Designing a nanobody against a HicB family antitoxin

The target is a type II toxin-antitoxin system HicB family antitoxin from an Anaerolineae bacterium, possibly one domain of it: MNNNPQHDLAYYLTLPYTIEVIADEDGGWFVHIPLLEGCMSQGDTWEEVLEMINDAKEGWLWVALKYGHIIPEPSVIEMQALQVE

The starting binder is a nanobody: QVQLVESGGGLVQPGGSLRLSCAASGFTFSKYFMGWFRQDPGKEREFVAALAPKEGIAAYADSVKGRFTISRDNAKNTLYLQMNNPKPEDTAVYYCARLSGKYVVPYLVTADYWGQGTQVTVSS

Modelled complex:
């Protein structure tokens, strides 16, 4: 069925993918997930852009699982950084 | 009214280069994801590239990565596609598109407005 790793969508949605945030010069926000090439969104408010990038991430991962694309995972260093205790 | 007008198409030799332009009007260009698609006769439109409202953040179809570059000049309301090292397989009508929604995912991206298209022919 899938040529990808043995994990499902739910697994990848738990991973700590870095989100890069850029303030729009006209107000608002542009964001993308560098590790997930082409996964990007924009919004007029922070809340909107967070919703949109989460939707985009789910869509990107769904496409990758459906078509057997390689899904990159955050590095061990990135995962450890989110454990700030 | 939203208008997208492509130009710059034509005949190009393999290994050469060609730059397509898309003049946009009728909307706040700097607020939208923009993209290029292409279509052979009798086939569905194929995603080529998408570009964030800001210059420098783009997505490409695997078939054009490393050869094509999408860019924009928000001050001139113009989208570009630089086609380097074109191949006969790149022969198609190229469409400028304003992408719908607030996010982009390659192969799931959709458009709400299209240009009329410009023909690119790569000689064999």
């Amino acid at each position: 069925m899938n040529n990808n790793p043995q994990h499902d969508l739910a697994y990848y949605l738990t991973l700590p993918y870095t989100i890069e945030v850029i303030a729009d010069e006209d107000g608002g926000w542009f964001v993308h997930i560098p590790l997930l090439e082409g996964c990007m969104s924009q919004g007029d408010t922070w809340e909107e852009v967070l919703e949109m990038i989460n939707d985009a991430k789910e869509g990107w991962l769904w496409v990758a699982l459906k078509y057997g694309h390689i899904i990159p995972e955050p590095s061990v260093i990135e995962m450890q950084a989110l454990q700030v205790e | 009214q939203v208008q997208l007008v492509e130009s710059g198409g034509g005949l190009v030799q393999p290994g050469g280069s060609l730059r397509l332009s898309c003049a946009a009007s009728g909307f706040t260009f700097s607020k939208y994801f923009m993209g290029w698609f292409r279509q052979d006769p009798g086939k569905e439109r194929e995603f080529v590239a998408a570009l964030a409202p800001k210059e420098g953040i783009a997505a490409y179809a695997d078939s054009v990565k490393g050869r094509f570059t999408i860019s924009r000049d928000n001050a001139k309301n113009t989208l570009y596609l630089q086609m380097n090292n074109p191949k006969p397989e790149d022969t198609a009508v190229y469409y400028c598109a304003r992408l719908s929604g607030k996010y982009v995912v390659p192969y799931l991206v959709t458009a709400d407005y299209w240009g009329q298209g410009t023909q690119v022919t790569v000689s064999s």

The site spans target strands carrying I22, D24, F30, H32 and M40 to Q42, a helical surface including M52, A56, G59, W60 and V63, and loops rich in acidic residues. Nanobody numbering is sequential along the chain. Every structure and outcome here is a computed prediction, and none comes from an experiment.

1. What does Y103K/V104L do in CDR3? Binder Y103 rests against target S41, M52, D55 and A56, while V104 touches target M40 and shares a backbone hydrogen bond with it. Predicted binding is unchanged. The lysine leaves M52 but forms a salt bridge with D55, perhaps an even trade. The leucine keeps the backbone bond, which needs no particular side chain.

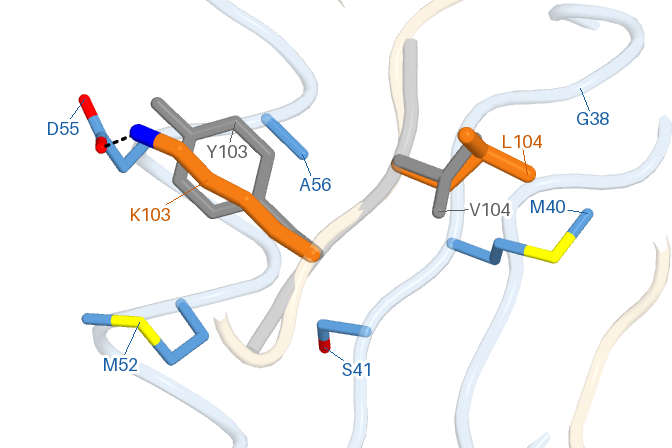
Y103K/V104L near target M40, S41, M52 and D55, with old side chains in gray, new ones in orange and target residues in blue. In every panel, a dashed line is a polar contact in that particular model; the description keeps to bonds found in a majority of the models.

2. How does P53V fare in CDR2, where the proline lies against target Q42? It scores level with the running best. The valine only grazes target F30 and Q42, so one small nonpolar side chain seems to serve about as well as the other.

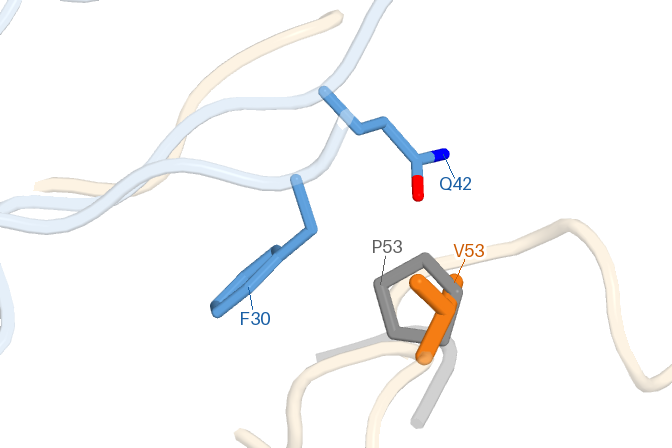
P53V beside target F30 and Q42.

3. What follows from K31G/I57G? In CDR1, K31 has a salt bridge with target D24 and a backbone hydrogen bond to Q42; in CDR2, I57 leans on target F30 and H32. The calculation shows no preference. Binder G31 has no lasting contact, and G57 just brushes target F30 and M40. The contacts do not explain why these losses cost so little.

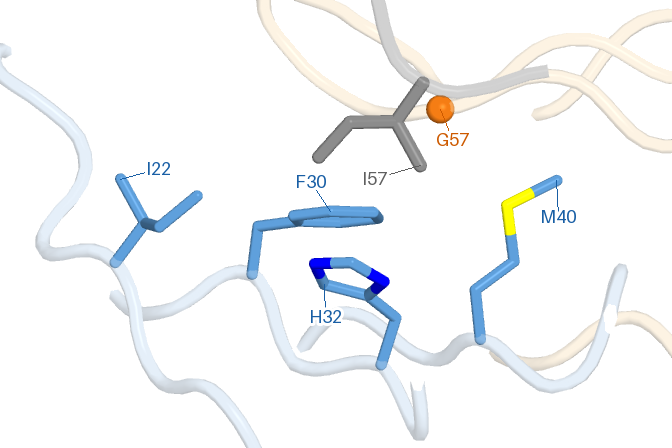
I57G with target I22, F30, H32 and M40.

4. What about P53H, which puts histidine in place of the proline next to target Q42? Predicted binding stays about the same. The histidine lies against target D24 and F30 and hydrogen bonds to D24, but these added contacts bring no evident advantage.

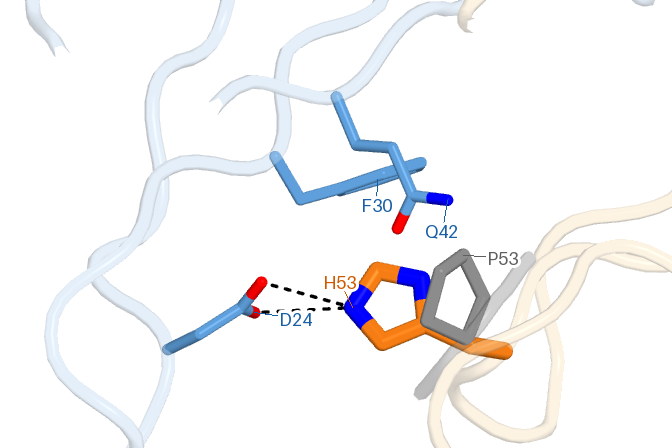
P53H with target D24, F30 and Q42.

5. Does V105I matter in CDR3, where the valine sits against target A56, G59 and W60? The replacement is neutral in the calculation. Isoleucine keeps A56 and G59 but loses W60, and binder L108 loses target G59. This helical patch appears to accept a slightly larger nonpolar group without rewarding it.

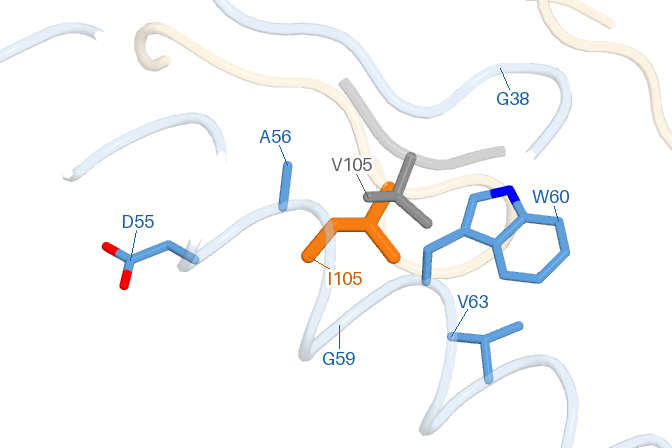
V105I beside target A56, G59, W60 and V63.

6. What comes of Y32N/K102E? Binder Y32 in CDR1 skims target Q42, while K102 in CDR3 pairs with the Q42 backbone and touches target M52. Predicted binding is unchanged. The asparagine has no steady contact. The glutamate brings its negative charge near target E48, yet keeps the backbone bond and the M52 contact, which may matter more than charge here.

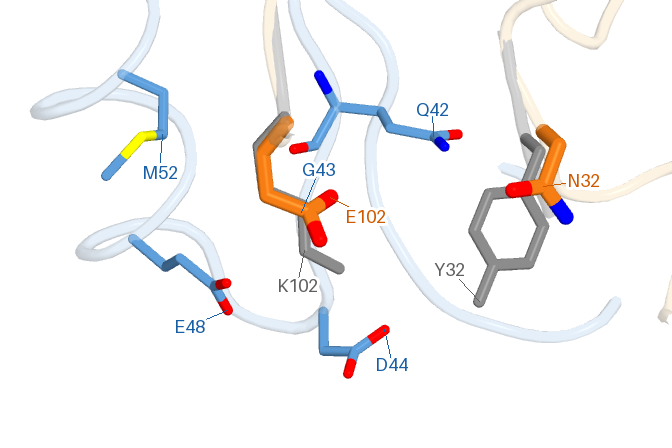
Y32N/K102E with target Q42, D44, E48 and M52.

7. What is the effect of A59K, at a CDR2 alanine in light contact with target G38 and M40? It is predicted to diminish binding. The modelled complex is too uncertain for its contacts to be read. A long, charged side chain may not fit there, but that is only a guess.

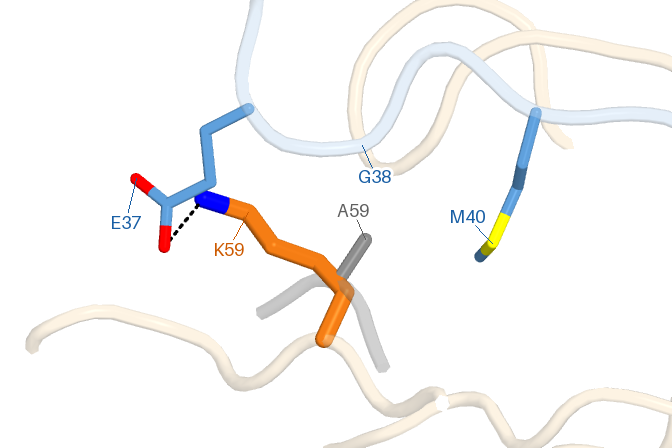
A59K near target E37, G38 and M40.

8. How does E55Y fare, at a CDR2 glutamate with no lasting target contact? Predicted binding is improved, and this design becomes the running best. The tyrosine lies against target I22 and F30 and hydrogen bonds to D24. Its ring and hydroxyl plausibly suit this mix of nonpolar and acidic surface, and removing a negative charge near D24 may also help.

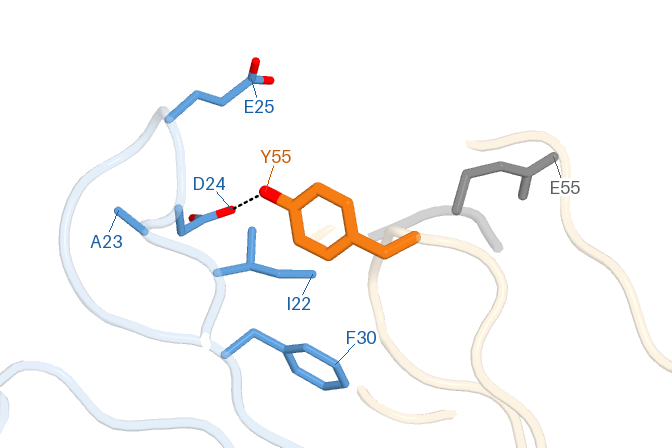
E55Y with target I22, D24, E25 and F30.

9. With E55Y carried forward, what does Y55P/V105S do? Binder Y55 contacts target I22, F30 and D24, and V105 meets target A56, G59 and W60. The calculation disfavors the pair. Proline makes no steady contact, and serine only brushes target G38 and W60. Two nonpolar patches lose cover at once, so either could account for the drop.

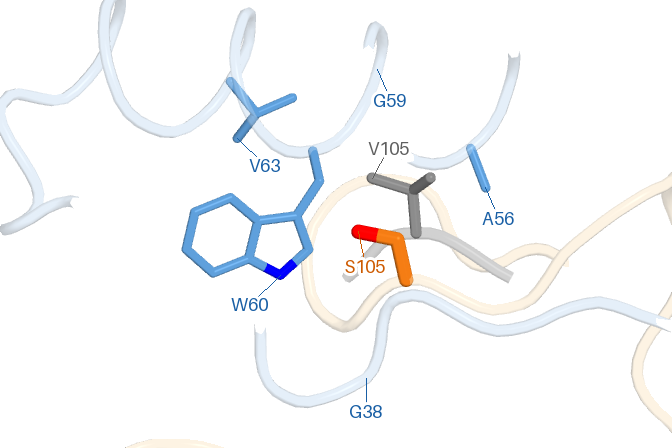
V105S near target G38, A56, G59 and W60.

10. What happens with Y107P in CDR3, where the tyrosine touches target V63 and H69? It scores below the running best. Proline keeps V63 but no longer reaches H69. The lost ring contact may be responsible, or proline may constrain the loop unfavorably.

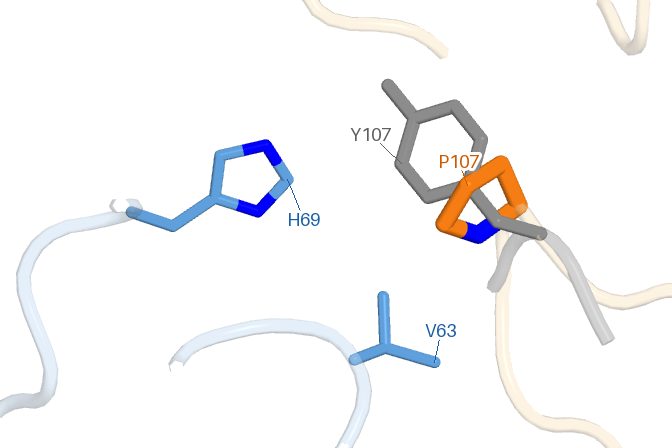
Y107P with target V63 and H69.

11. And L108F, at the CDR3 leucine that rests on target G59 and V63? Predicted binding holds steady. Phenylalanine makes only glancing contact with V63, and binder Y107 loses its own contact with that residue. This suggests that close packing at this spot is not critical.

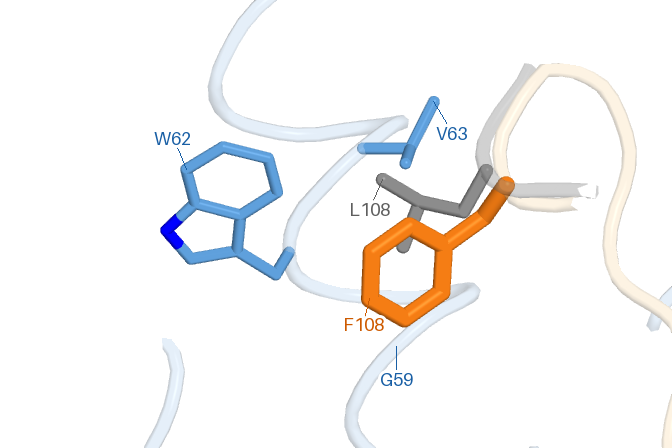
L108F beside target G59, W62 and V63.

12. What results from P53T/P106E? Binder P53 now only grazes target Q42, while P106 in CDR3 sits against target G38 and W60. The pair is predicted to destabilize the complex. Threonine grazes Q42 much as before, but glutamate leaves G38 and W60 and just skims target V63. A negative charge may be unwelcome on this acidic target, though neither replacement is tested alone.

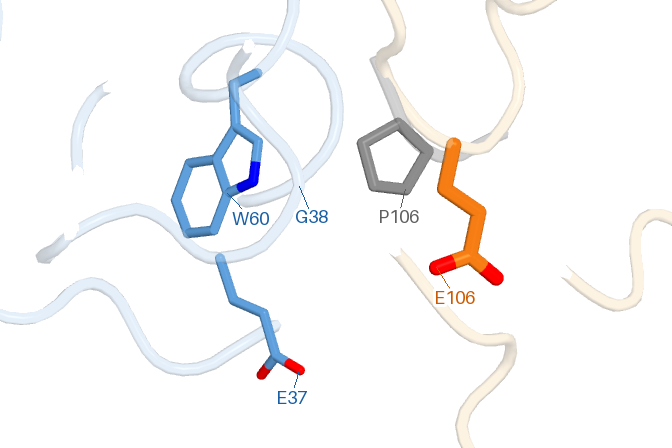
P106E near target E37, G38 and W60.

13. How does I57Y/K102Q compare? Binder I57 touches target F30, H32 and M40. K102 has its backbone bond to target Q42, its M52 contact and, in this design, salt bridges with D44 and E48. The calculation rates the two designs alike. Tyrosine trades M40 for target I22 and hydrogen bonds to H32, while glutamine loses the salt bridges but keeps the rest. The effects may cancel, or both may be small.

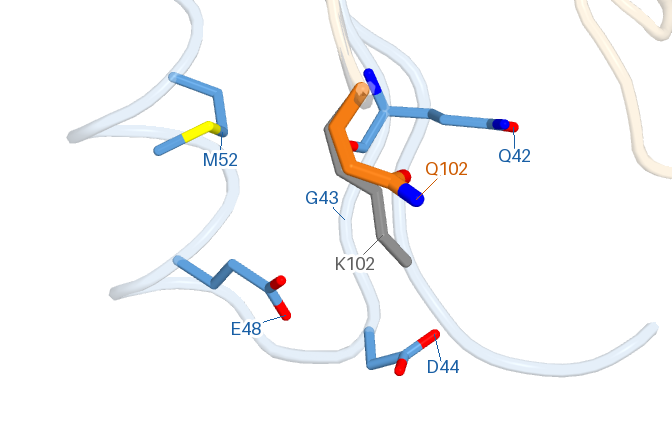
K102Q with target Q42, D44, E48 and M52.

14. What does Y55G/P106G bring? The binder's tyrosine engages target I22, F30 and D24, and its proline meets target G38 and W60. Predicted binding is reduced. Both glycines lose those contacts, the nanobody shifts on the target, and binder K102 loses its backbone bond to target Q42. Less packing and more flexible loops are both plausible causes.

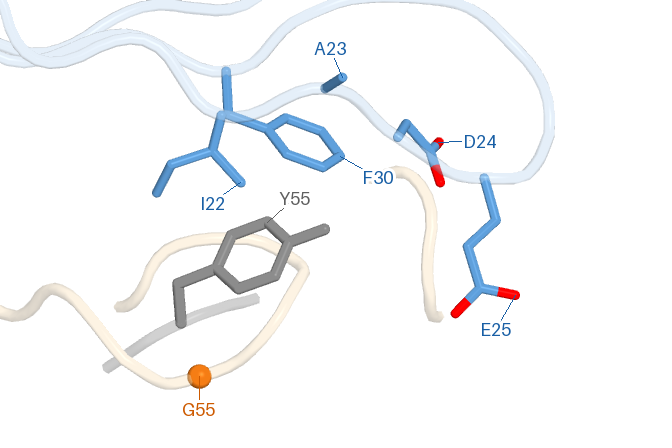
Y55G near target I22, D24 and F30.

15. What is the effect of Y103S/P106L? Binder Y103 covers target S41, M52, D55 and A56, and P106 lies against target G38 and W60. The pair is predicted to boost binding greatly and joins E55Y in the running best. Serine keeps only S41, now with a hydrogen bond. Leucine touches G38 and forms a backbone hydrogen bond with it, using an amide hydrogen that proline lacks. Binder Y60, in the framework, also gains a backbone hydrogen bond to target E37. CDR3 may now fit the strand edge more closely, but the credit belongs to the pair: glutamate and glycine at 106 also have that hydrogen, and neither earlier design gained the bond.

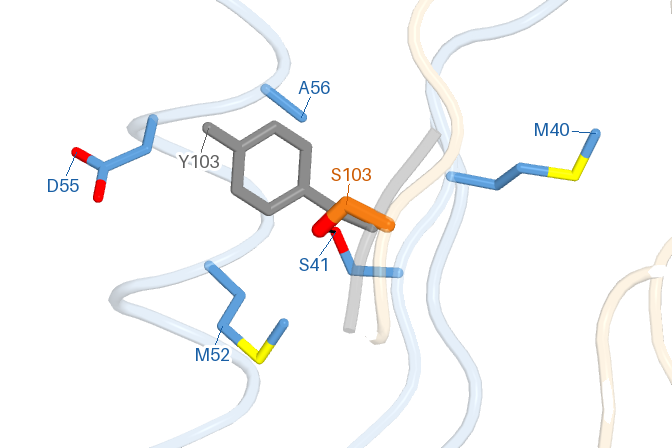
Y103S with target M40, S41, M52, D55 and A56.

16. How does P53H/A58N fare in CDR2? Binder P53 lightly touches target Q42, and A58 does the same with target E37 and M40. This design scores far below the running best. Histidine skims target D24 and Q42, and asparagine keeps the alanine's faint contacts, so the contacts offer little explanation. P53H alone is neutral in the starting design, which points either to A58N or to histidine suiting the altered binder less well.

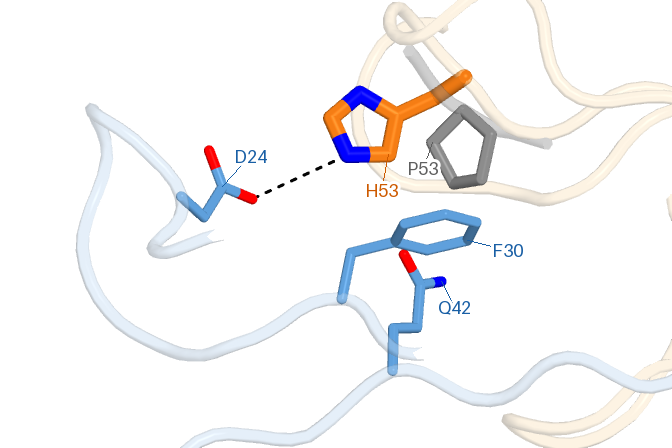
P53H near target D24, F30 and Q42.

17. What does F33Y do in CDR1, where the phenylalanine nestles among target F30, M40, S41 and Q42? Predicted binding is reduced. Tyrosine gains a hydrogen bond to the Q42 backbone but loses F30 and S41. Accommodating the hydroxyl probably moves the ring out of a snug position.

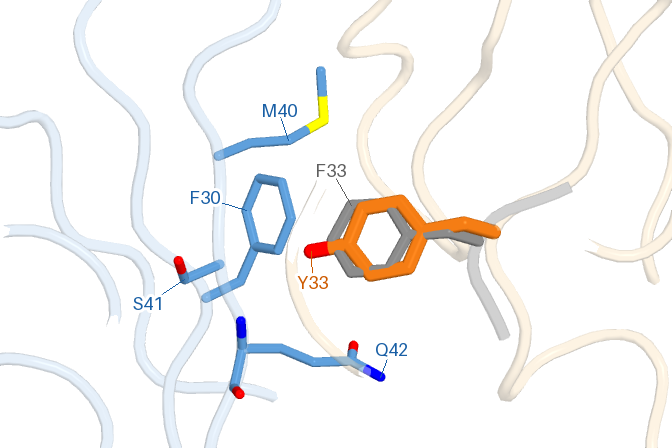
F33Y among target F30, M40, S41 and Q42.

18. What comes of V104L/V105K? Binder V104 touches target M40 and bonds to its backbone, while V105 lies against target A56, G59 and W60. The pair is disfavored by the calculation. Leucine keeps the M40 contacts. Lysine forms a salt bridge with target D55 but loses W60, and binder F33 loses target F30 and S41. Since V104L appears in a neutral pair earlier, and isoleucine at 105 loses W60 without penalty, charge on this nonpolar patch is the likelier cause, though it is not isolated.

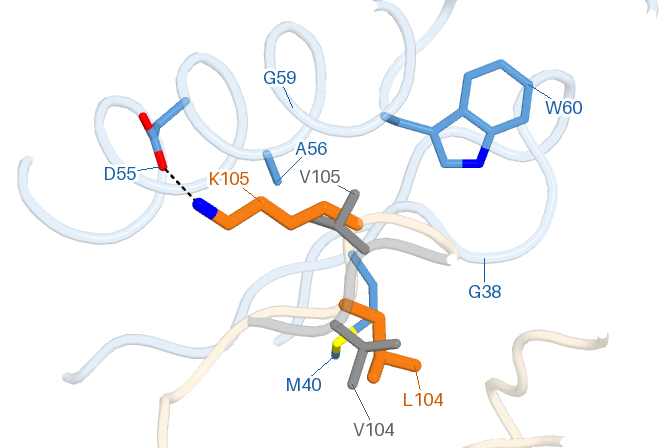
V104L/V105K with target M40, D55, A56, G59 and W60.

The best design overall carries E55Y/Y103S/P106L and scores far above the start, with a confidently predicted interface: QVQLVESGGGLVQPGGSLRLSCAASGFTFSKYFMGWFRQDPGKEREFVAALAPKYGIAAYADSVKGRFTISRDNAKNTLYLQMNNPKPEDTAVYYCARLSGKSVVLYLVTADYWGQGTQVTVSS

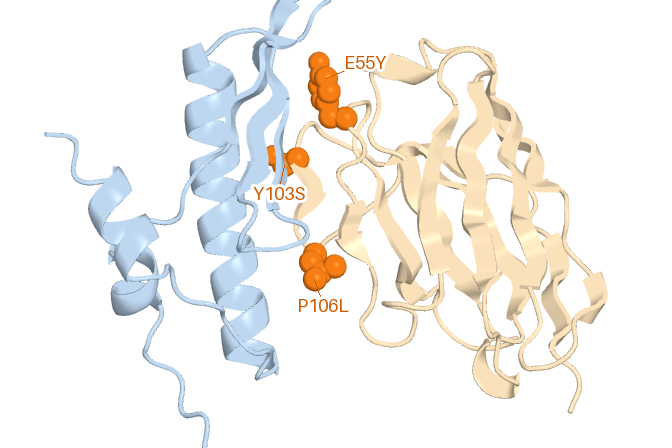
The whole final complex, with the target in pale blue, the binder in pale orange and the side chains that differ from the start as orange spheres.

What does this target want from a binder? The predictions favor a CDR3 that follows the edge of a target strand, with binder positions 102, 104 and 106 making backbone hydrogen bonds to target Q42, M40 and G38. They favor a small polar serine at 103 together with leucine at 106. Around target F30 they favor aromatic rings: phenylalanine at binder 33, and tyrosine at 55, where it also reaches target I22 and D24. Valine or isoleucine at binder 105 suits the helical patch, and tyrosine at 107 is preferred to proline.

Binder positions 31, 32, 57, 102 and 108 tolerate the replacements tried, and extra salt bridges alone do not assure better predicted binding. The calculations argue against lysine at binder 59, tyrosine at 33 and the P53H/A58N pair. Less certainly, because the replacements come in pairs, they argue against losing the ring at 55, a polar or charged side chain at 105, and glutamate or glycine at 106.